Q: The target is a bacterial rubrerythrin family protein, with this sequence: MSTVKKTTNLTPEMKDSDFHKFFIEEIQDIYWAETHLVKALPKMQKAATSKQLAKAIEKHLEETKKHVETLEKVFELLEEKAKAKKCEAMAGLLEEGNSIIEDTDKDTMTRDAGIILAAQKVEHYEIATYGTLRVFAQHMGHTEIYDLLSETLENEKATDVALTELAENFVNEEAVAE

The starting binder is an antibody Fv, with these heavy and light chains: VH: DVQLQESGPSLVKPSQTLSLTCSVTGDSVEYFAGSWIRKFPGNRLEYMGFVAFSGSKYYNPSLKSRISITRDTSKNQYYLDLNSVTTEDTATYYCANFEDGYWGQGTLVTVSA VL: DIVLTQSPATLSVTPGNSVSLSCRASQSVSDDLHWYQQKSHESPRLLIKYASDRVSGIPSRFSGSGSGTDFTLSINSVETEDFGMYFCQQDYSLVDTFGGGTKLEIK

Computed backbone of the complex, before any changes:
Amino acid sequence: MSTVKKTTNLTPEMKDSDFHKFFIEEIQDIYWAETHLVKALPKMQKAATSKQLAKAIEKHLEETKKHVETLEKVFELLEEKAKAKKCEAMAGLLEEGNSIIEDTDKDTMTRDAGIILAAQKVEHYEIATYGTLRVFAQHMGHTEIYDLLSETLENEKATDVALTELAENFVNEEAVAE
Amino acid sequence: DVQLQESGPSLVKPSQTLSLTCSVTGDSVEYFAGSWIRKFPGNRLEYMGFVAFSGSKYYNPSLKSRISITRDTSKNQYYLDLNSVTTEDTATYYCANFEDGYWGQGTLVTVSA
Amino acid sequence: DIVLTQSPATLSVTPGNSVSLSCRASQSVSDDLHWYQQKSHESPRLLIKYASDRVSGIPSRFSGSGSGTDFTLSINSVETEDFGMYFCQQDYSLVDTFGGGTKLEIK
Repeated sequence: MSTVKKTTNLTPEMKDSDFHKFFIEEIQDIYWAETHLVKALPKMQKAATSKQLAKAIEKHLEETKKHVETLEKVFELLEEKAKAKKCEAMAGLLEEGNSIIEDTDKDTMTRDAGIILAAQKVEHYEIATYGTLRVFAQHMGHTEIYDLLSETLENEKATDVALTELAENFVNEEAVAE
Repeated sequence: DVQLQESGPSLVKPSQTLSLTCSVTGDSVEYFAGSWIRKFPGNRLEYMGFVAFSGSKYYNPSLKSRISITRDTSKNQYYLDLNSVTTEDTATYYCANFEDGYWGQGTLVTVSA
Repeated sequence: DIVLTQSPATLSVTPGNSVSLSCRASQSVSDDLHWYQQKSHESPRLLIKYASDRVSGIPSRFSGSGSGTDFTLSINSVETEDFGMYFCQQDYSLVDTFGGGTKLEIK
């Protein structure tokens, strides 16, 4: 017997469980993080010196907008309001990124290396979060949500790989020569 | 800082459509969600609906057949349309972003013949 | 809809004294209960979010407590600028609702 099901488990018992309430709160948390990342990425793009980094950030901005849309679909499937709850971790990471831009000189590869440092910290936070939340969804029987969060996870992993390649093959060598 | 400001007519006749604008300064409407709330005479507040970041909309079921919330990112504005108004729609109308705690000053709309 | 019942409707207090304002929900809202102040001709001002988390910049004399269905806003040593209307709001359900308000006035 082989059945492919898209399910969301919203029995009264599940909706009242502490674990499900915790899951919804963590979805609200990453929703805050993604919407605020969308707001921050244009500033990072403008600060970038190399065209390669600016293009990578522009691509990731469009991807991050899609991640927000995916989370709003997740809220719809959960029959929950798309409500953000402040993510202190992302707020801190974005503030550190702002400090890197403020503390490096305009039009330098040193600034680009700093921007990549900040961006990769963001990506690893998101990889950890989506990796965990998709497994929570799977265990609770939210199989369509598992698929949606997994898609975002793979996108975040791909971004992290791309940033590593840009840093190691170009930006860091240029920054050292400065 | 972010500021929200409501504008529109102060008087609307019954059966007409009430149309209000929320103008946002200090941030882009591309990057935050907005709500509409109204306060009736006697201080009762009613949540009307909101538009999420991506443009998805949620309306209070009591208004669902009459309400439309839209936005225009090029003008940095949100809009409320409420069809087929009656005198019971007389209220002060607010736009707000609940997550960050920003509210407009409110605009009084009177519905009368 | 979840009905929020605030009491008392009016609370008269001499500045320097302490007061408590009640908000009761018709069903559990967990901790998704928020408190606002609104003075005449002003926008609502968020004081407390998630039942007990004071918003940055709000004086420490304001505090919130409760969960589920029974919530309290406390004001220690009321000051003259504190007079006005106080509302609770829940955003636990898809449709937000507000309490009817408590007017805090000088005795």

Where do they meet?

A: The heavy chain lies against a helical surface that includes target T35, V38, K39, V68 and E72. The light chain mainly faces a loop carrying target K81, K83 and K85. Numbering is sequential along each chain, with no antibody scheme applied. Every structure and effect on binding described here is computed, not measured.

Q: How does a candidate with heavy-chain S54T and light-chain D32S fare?

A: It scores below the starting design. Heavy-chain S54 hydrogen-bonds to target E72, and light-chain D32 forms a salt bridge with target K83. Threonine adds a branch and serine removes a charge, but the candidate has no reliable placement, so neither can be singled out.

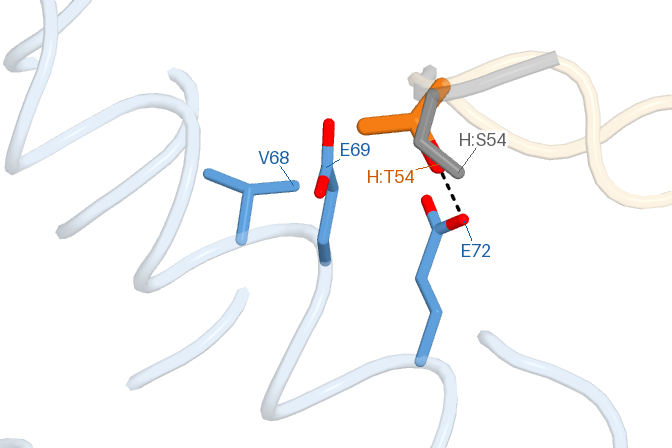
Heavy-chain S54T near target V68, E69 and E72, with the old side chain gray, the new one orange and target residues blue. The close-ups each come from a single predicted structure, whose polar contacts are dashed; the text goes by what most predictions agree on, which may be fewer bonds.

Q: What about heavy-chain F53P with K57I?

A: Predicted binding is reduced. Heavy-chain F53 rests against target T35, V38 and V68, while K57 has no lasting contact. Losing the aromatic ring may matter, although the new complex is too uncertain to show it.

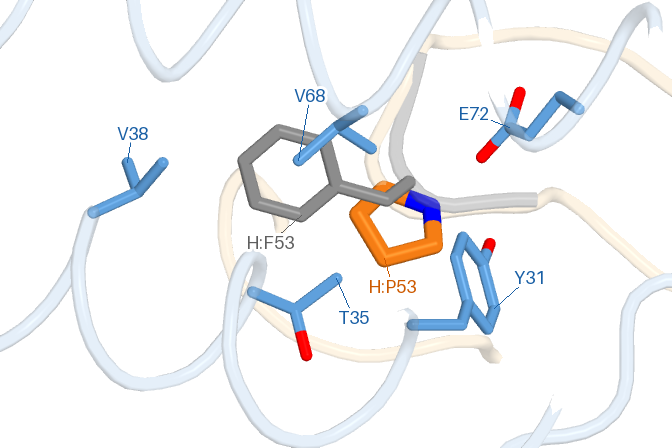
Heavy-chain F53P, overlaid on the earlier design's pose, near target T35, V38 and V68.

Q: And heavy-chain F53L with light-chain D32Y?

A: The calculation disfavors the pair. Leucine is hydrophobic but smaller than phenylalanine, and tyrosine cannot replace the salt bridge to target K83. No dependable arrangement emerges to separate these effects.

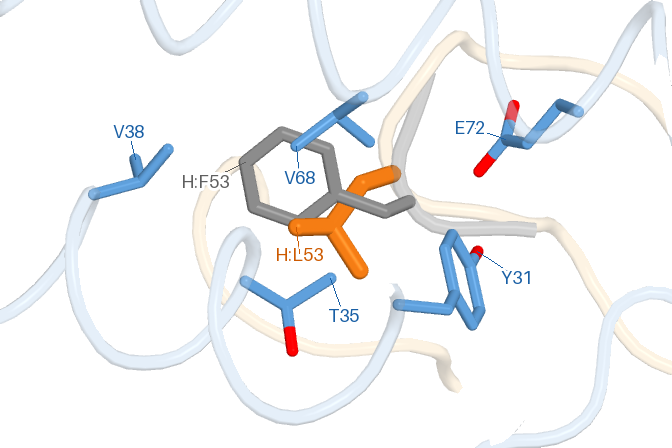
Heavy-chain F53L beside target T35, V38 and V68.

Q: Suppose heavy-chain F53N accompanies light-chain D32S?

A: Predicted affinity decreases. A polar amide replaces the ring facing the target's valines, and the charge facing target K83 disappears. The new contacts are unresolved, and the starting sequence remains the working design.

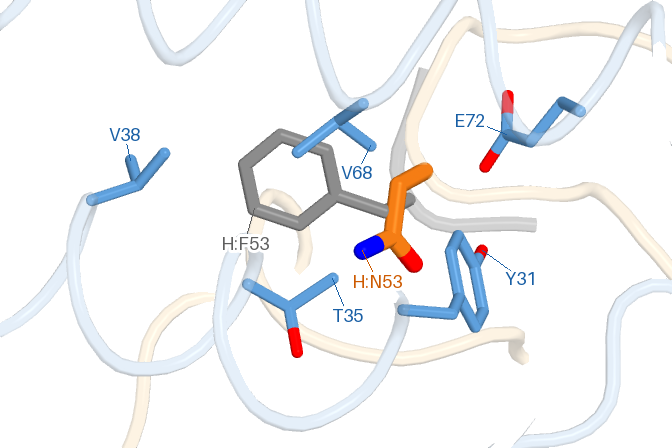
Heavy-chain F53N near target T35, V38 and V68.

Q: What does heavy-chain A33Q do?

A: Predicted affinity increases greatly. Alanine at this CDR-H1 position makes no steady contact, whereas glutamine hydrogen-bonds to target Y31 and the backbone of target A82. Its length and amide apparently let it link the helix and the loop. A33Q enters the working design.

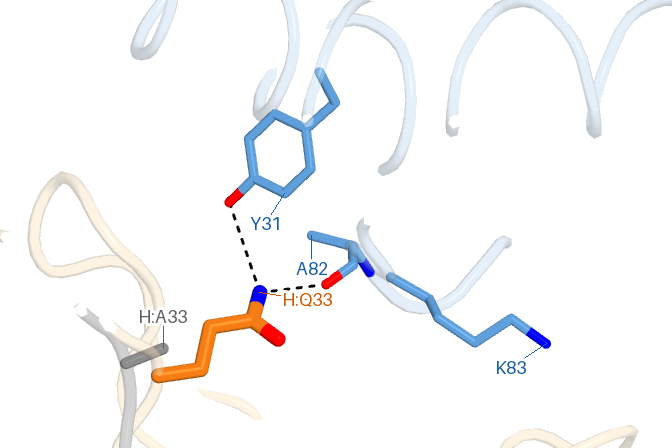
Heavy-chain A33Q with target Y31, A82 and K83.

Q: How about heavy-chain Y31K and Y58D with light-chain L94V?

A: This candidate scores far below the working design. Heavy-chain Y31 lies against target V38 and K39, heavy-chain Y58 has no consistent partner, and light-chain L94 covers target E79, E80 and K81. A lysine beside target K39 might be repelled, but without a trustworthy pose the cause stays open.

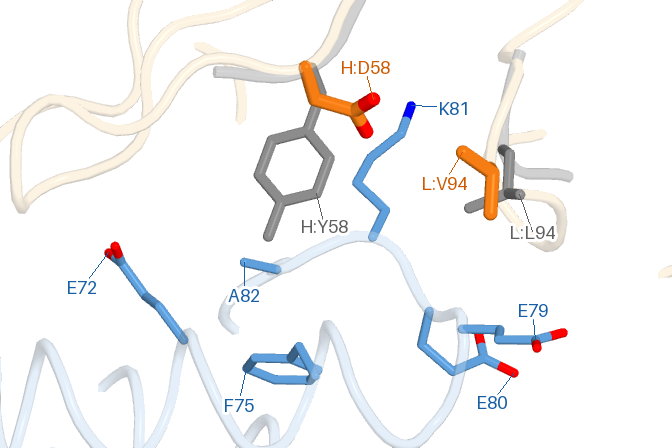
Light-chain L94V and heavy-chain Y58D near target E72, E79, E80 and K81.

Q: What follows from heavy-chain S54R with light-chain Y50Q and D91Q?

A: Predicted binding is sharply reduced. Heavy-chain S54 sits against target E69 and bonds to E72, light-chain Y50 leans on target K85, and light-chain D91 pairs with target K83. Arginine could crowd its site despite the attractive charge, and the glutamines remove a ring and a salt bridge. Where this candidate would sit is unclear.

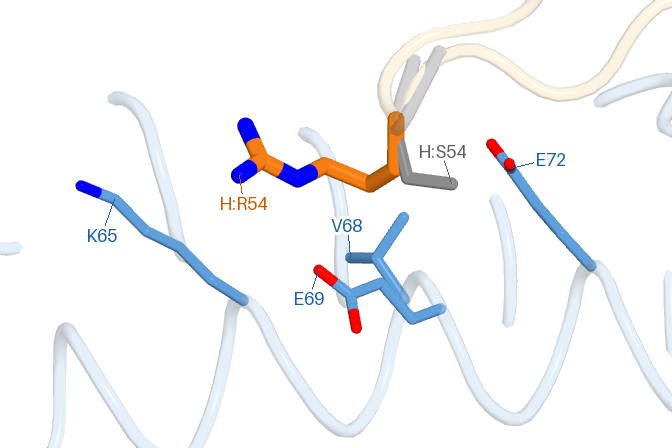
Heavy-chain S54R among target K65, V68, E69 and E72.

Q: What if heavy-chain F53P is the only substitution?

A: It is strongly disfavored by the calculation. In the working design, F53 contacts target T35 and V68, and its backbone hydrogen-bonds to target E72. Proline lacks both the aromatic ring and the backbone NH, which may explain why no convincing complex is found.

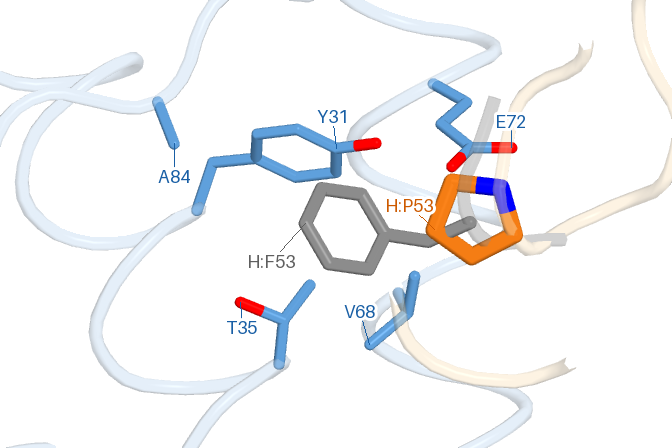
Heavy-chain F53P near target Y31, T35, V68 and E72.

Q: How do heavy-chain Y31L and S54A perform together?

A: The modelled interface improves greatly. Leucine gives up tyrosine's contact with target V38, but stays against target K39 and adds a backbone hydrogen bond to it. Alanine loses serine's side-chain bond to target E72, keeps the backbone one and nestles against target V68, E69 and E72.

Heavy-chain S56 also gains a backbone bond to target E72, and light-chain D32 gains a salt bridge with target K85, while heavy-chain D27 loses its bridge to target K39. CDR-H2 may be seated more snugly, though the credit cannot be divided. Both substitutions are carried forward.

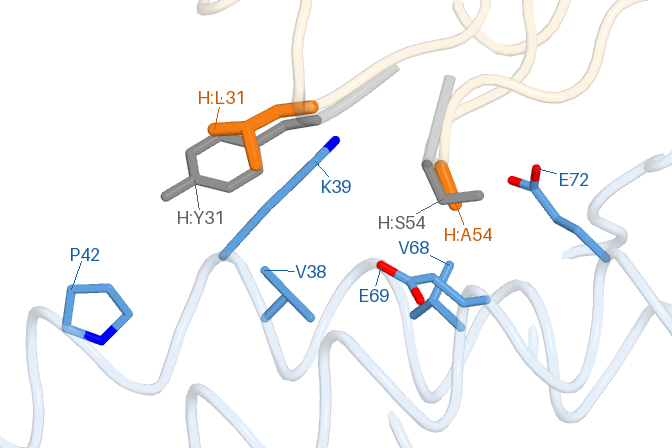
Heavy-chain S54A and Y31L with target V38, K39, V68, E69 and E72.

Q: What happens with heavy-chain Q33I and light-chain S30Y?

A: Predicted affinity decreases. Isoleucine cannot make glutamine's hydrogen bonds and only grazes target Y31, A82 and A84. The new tyrosine reaches target K21, where serine had no steady contact. Meanwhile, heavy-chain F53 shifts from target V38 and V68 to Y31, and light-chain D32 loses target K85. The missing amide is a plausible cause, though it is not isolated here.

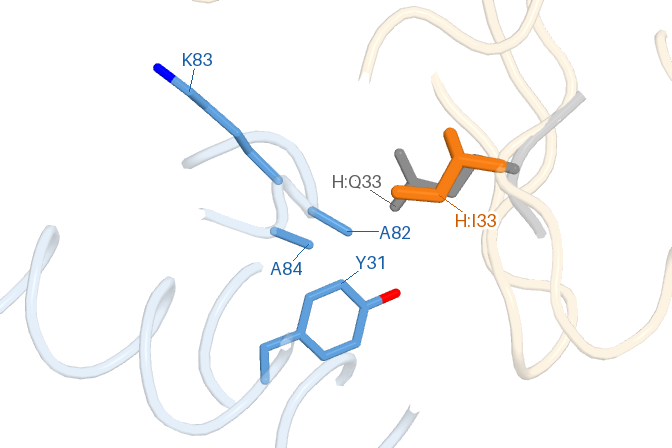
Heavy-chain Q33I beside target Y31, A82 and A84.

Q: And heavy-chain L31H?

A: Predicted binding is essentially unchanged. Histidine lies against target K39 as leucine does, without the backbone hydrogen bond, and light-chain L94 loses contact with target K81. That bond therefore seems dispensable. The working design keeps leucine.

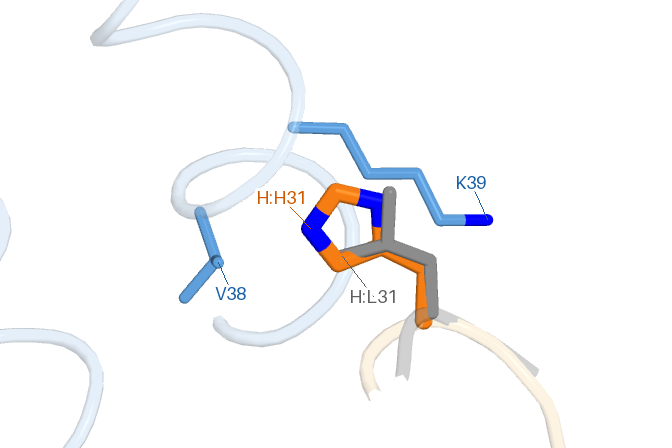
Heavy-chain L31H next to target V38 and K39.

Q: What is the effect of light-chain Y92N?

A: It scores about level with the working design and is not adopted. This CDR-L3 tyrosine only brushes target K21, and asparagine finds no regular partner. Light-chain D91 also loses a backbone bond to target K81. The ring appears to contribute little.

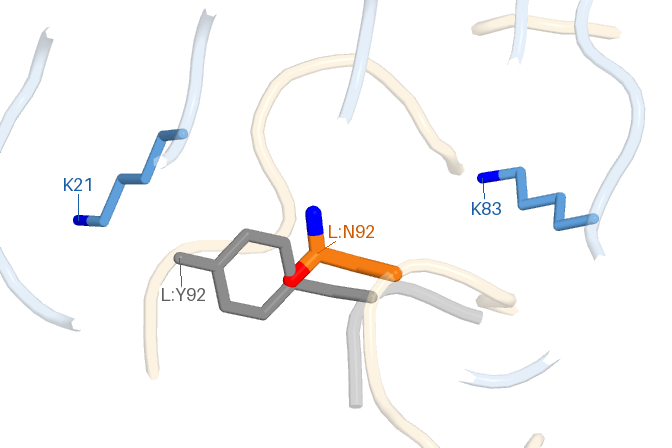
Light-chain Y92N near target K21 and K83.

Q: How does the combination of heavy-chain L31T, G55A and S56G fare?

A: The modelled interface deteriorates badly. Threonine contacts target T35, H36 and K39 but lacks leucine's backbone bond. Alanine gains a backbone bond to target E72, which the original glycine hardly reaches. Glycine at heavy-chain 56 keeps its backbone bond to target E72 but loses serine's side-chain bond and packing.

Elsewhere, heavy-chain D27 regains target K39, and heavy-chain Q33 and F53 add hydrogen bonds. However, heavy-chain F53 and A54 both leave target V68, and F53 leaves V38. The lost hydroxyl and packing may outweigh the gains, but no single substitution can be blamed.

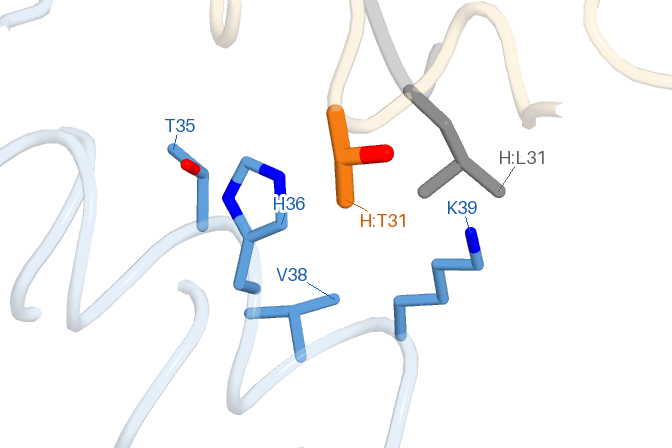
Heavy-chain L31T with target T35, H36, V38 and K39.

Q: What about heavy-chain L31H and K57I with light-chain L94N?

A: Predicted binding is improved. Light-chain L94 rests on target E80 and K81, whereas asparagine hydrogen-bonds to the backbone of target E79 and K81. Histidine again contacts target K39 without the backbone bond, and neither residue at heavy-chain 57 holds a contact. Heavy-chain F53 moves from target V38 and V68 to Y31.

Because L31H alone is neutral, an amide matching the loop's exposed backbone is the likeliest explanation, though an indirect effect of K57I remains possible. All three join the working design.

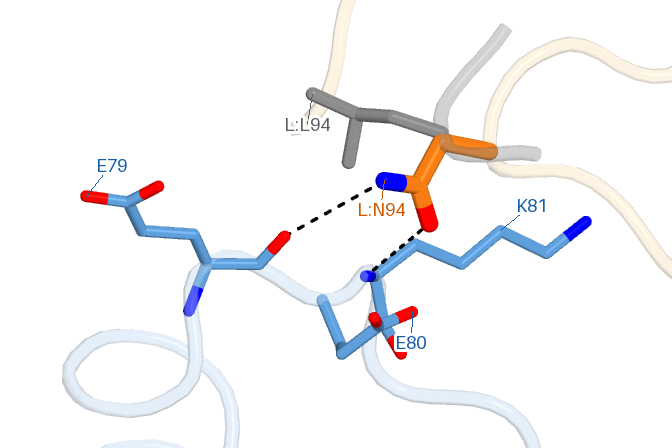
Light-chain L94N beside target E79, E80 and K81.

Q: What comes of heavy-chain F53P with light-chain D31N?

A: This candidate scores below the working design. Phenylalanine's packing against target Y31 and T35 and its backbone bond to target E72 dwindle to glancing contacts. Asparagine turns a salt bridge with target K85 into a hydrogen bond, and heavy-chain Y58 leaves target A82. Either substitution could contribute.

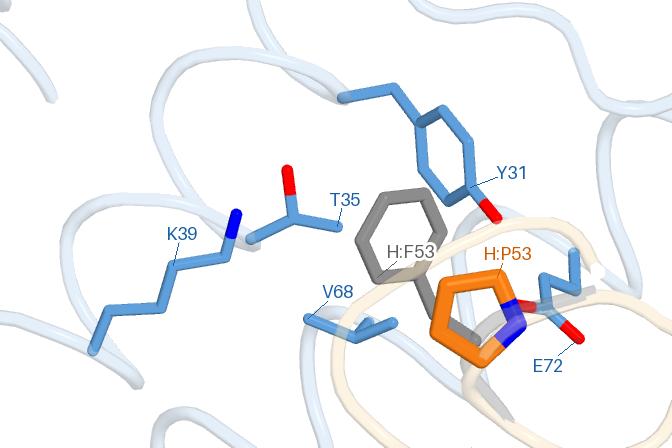
Heavy-chain F53P with target Y31, T35 and E72.

Q: And heavy-chain F53P alone on this working design?

A: The calculation disfavors it. Proline only skims target Y31, T35, V68 and E72, while heavy-chain F50 replaces Y58 against target A82. Proline is thus enough to reduce predicted affinity, probably through the lost ring and backbone bond.

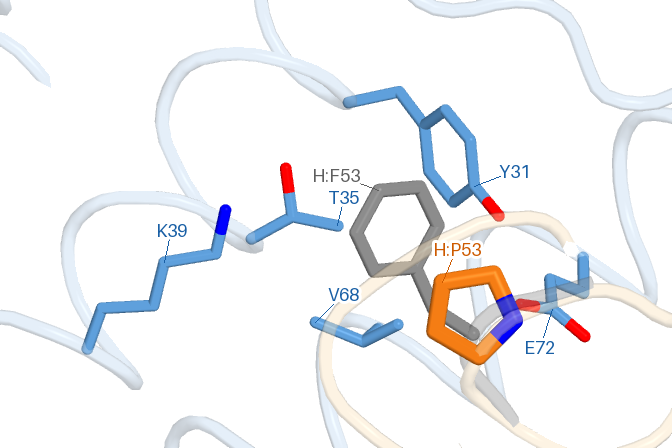
Heavy-chain F53P near target Y31, T35, V68 and E72.

Q: Which design is best overall?

A: The one carrying heavy-chain Y31H, A33Q, S54A and K57I with light-chain L94N. It scores far above the start, and its interface is predicted with confidence.

Its sequences are: VH: DVQLQESGPSLVKPSQTLSLTCSVTGDSVEHFQGSWIRKFPGNRLEYMGFVAFAGSIYYNPSLKSRISITRDTSKNQYYLDLNSVTTEDTATYYCANFEDGYWGQGTLVTVSA VL: DIVLTQSPATLSVTPGNSVSLSCRASQSVSDDLHWYQQKSHESPRLLIKYASDRVSGIPSRFSGSGSGTDFTLSINSVETEDFGMYFCQQDYSNVDTFGGGTKLEIK

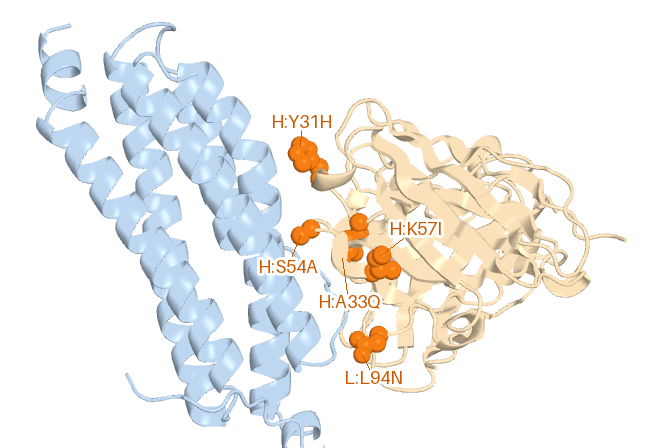
The final complex, with the target pale blue, the binder pale orange and side chains that differ from the start as orange spheres.

Q: What does this target want from a binder?

A: The predictions favor amides that reach the target loop's backbone. The clearest case is glutamine at heavy-chain 33, facing target A82. Asparagine at light-chain 94, facing target E79 and K81, has less direct support.

On the helices, they favor phenylalanine at heavy-chain 53 against target Y31 and T35, a small alanine at 54, and serine at 56, with this CDR-H2 backbone bonding to target E72. Heavy-chain 31 accepts either leucine or histidine against target K39. The best model also places acidic light-chain D31, D32, D91 and D96 opposite target K81, K83 and K85, although none is tested alone.

The firmest thing to avoid is proline at heavy-chain 53. Larger residues at heavy-chain 54, glycine at 56 and removal of the light-chain acids also appear in disfavored candidates, but always alongside other substitutions.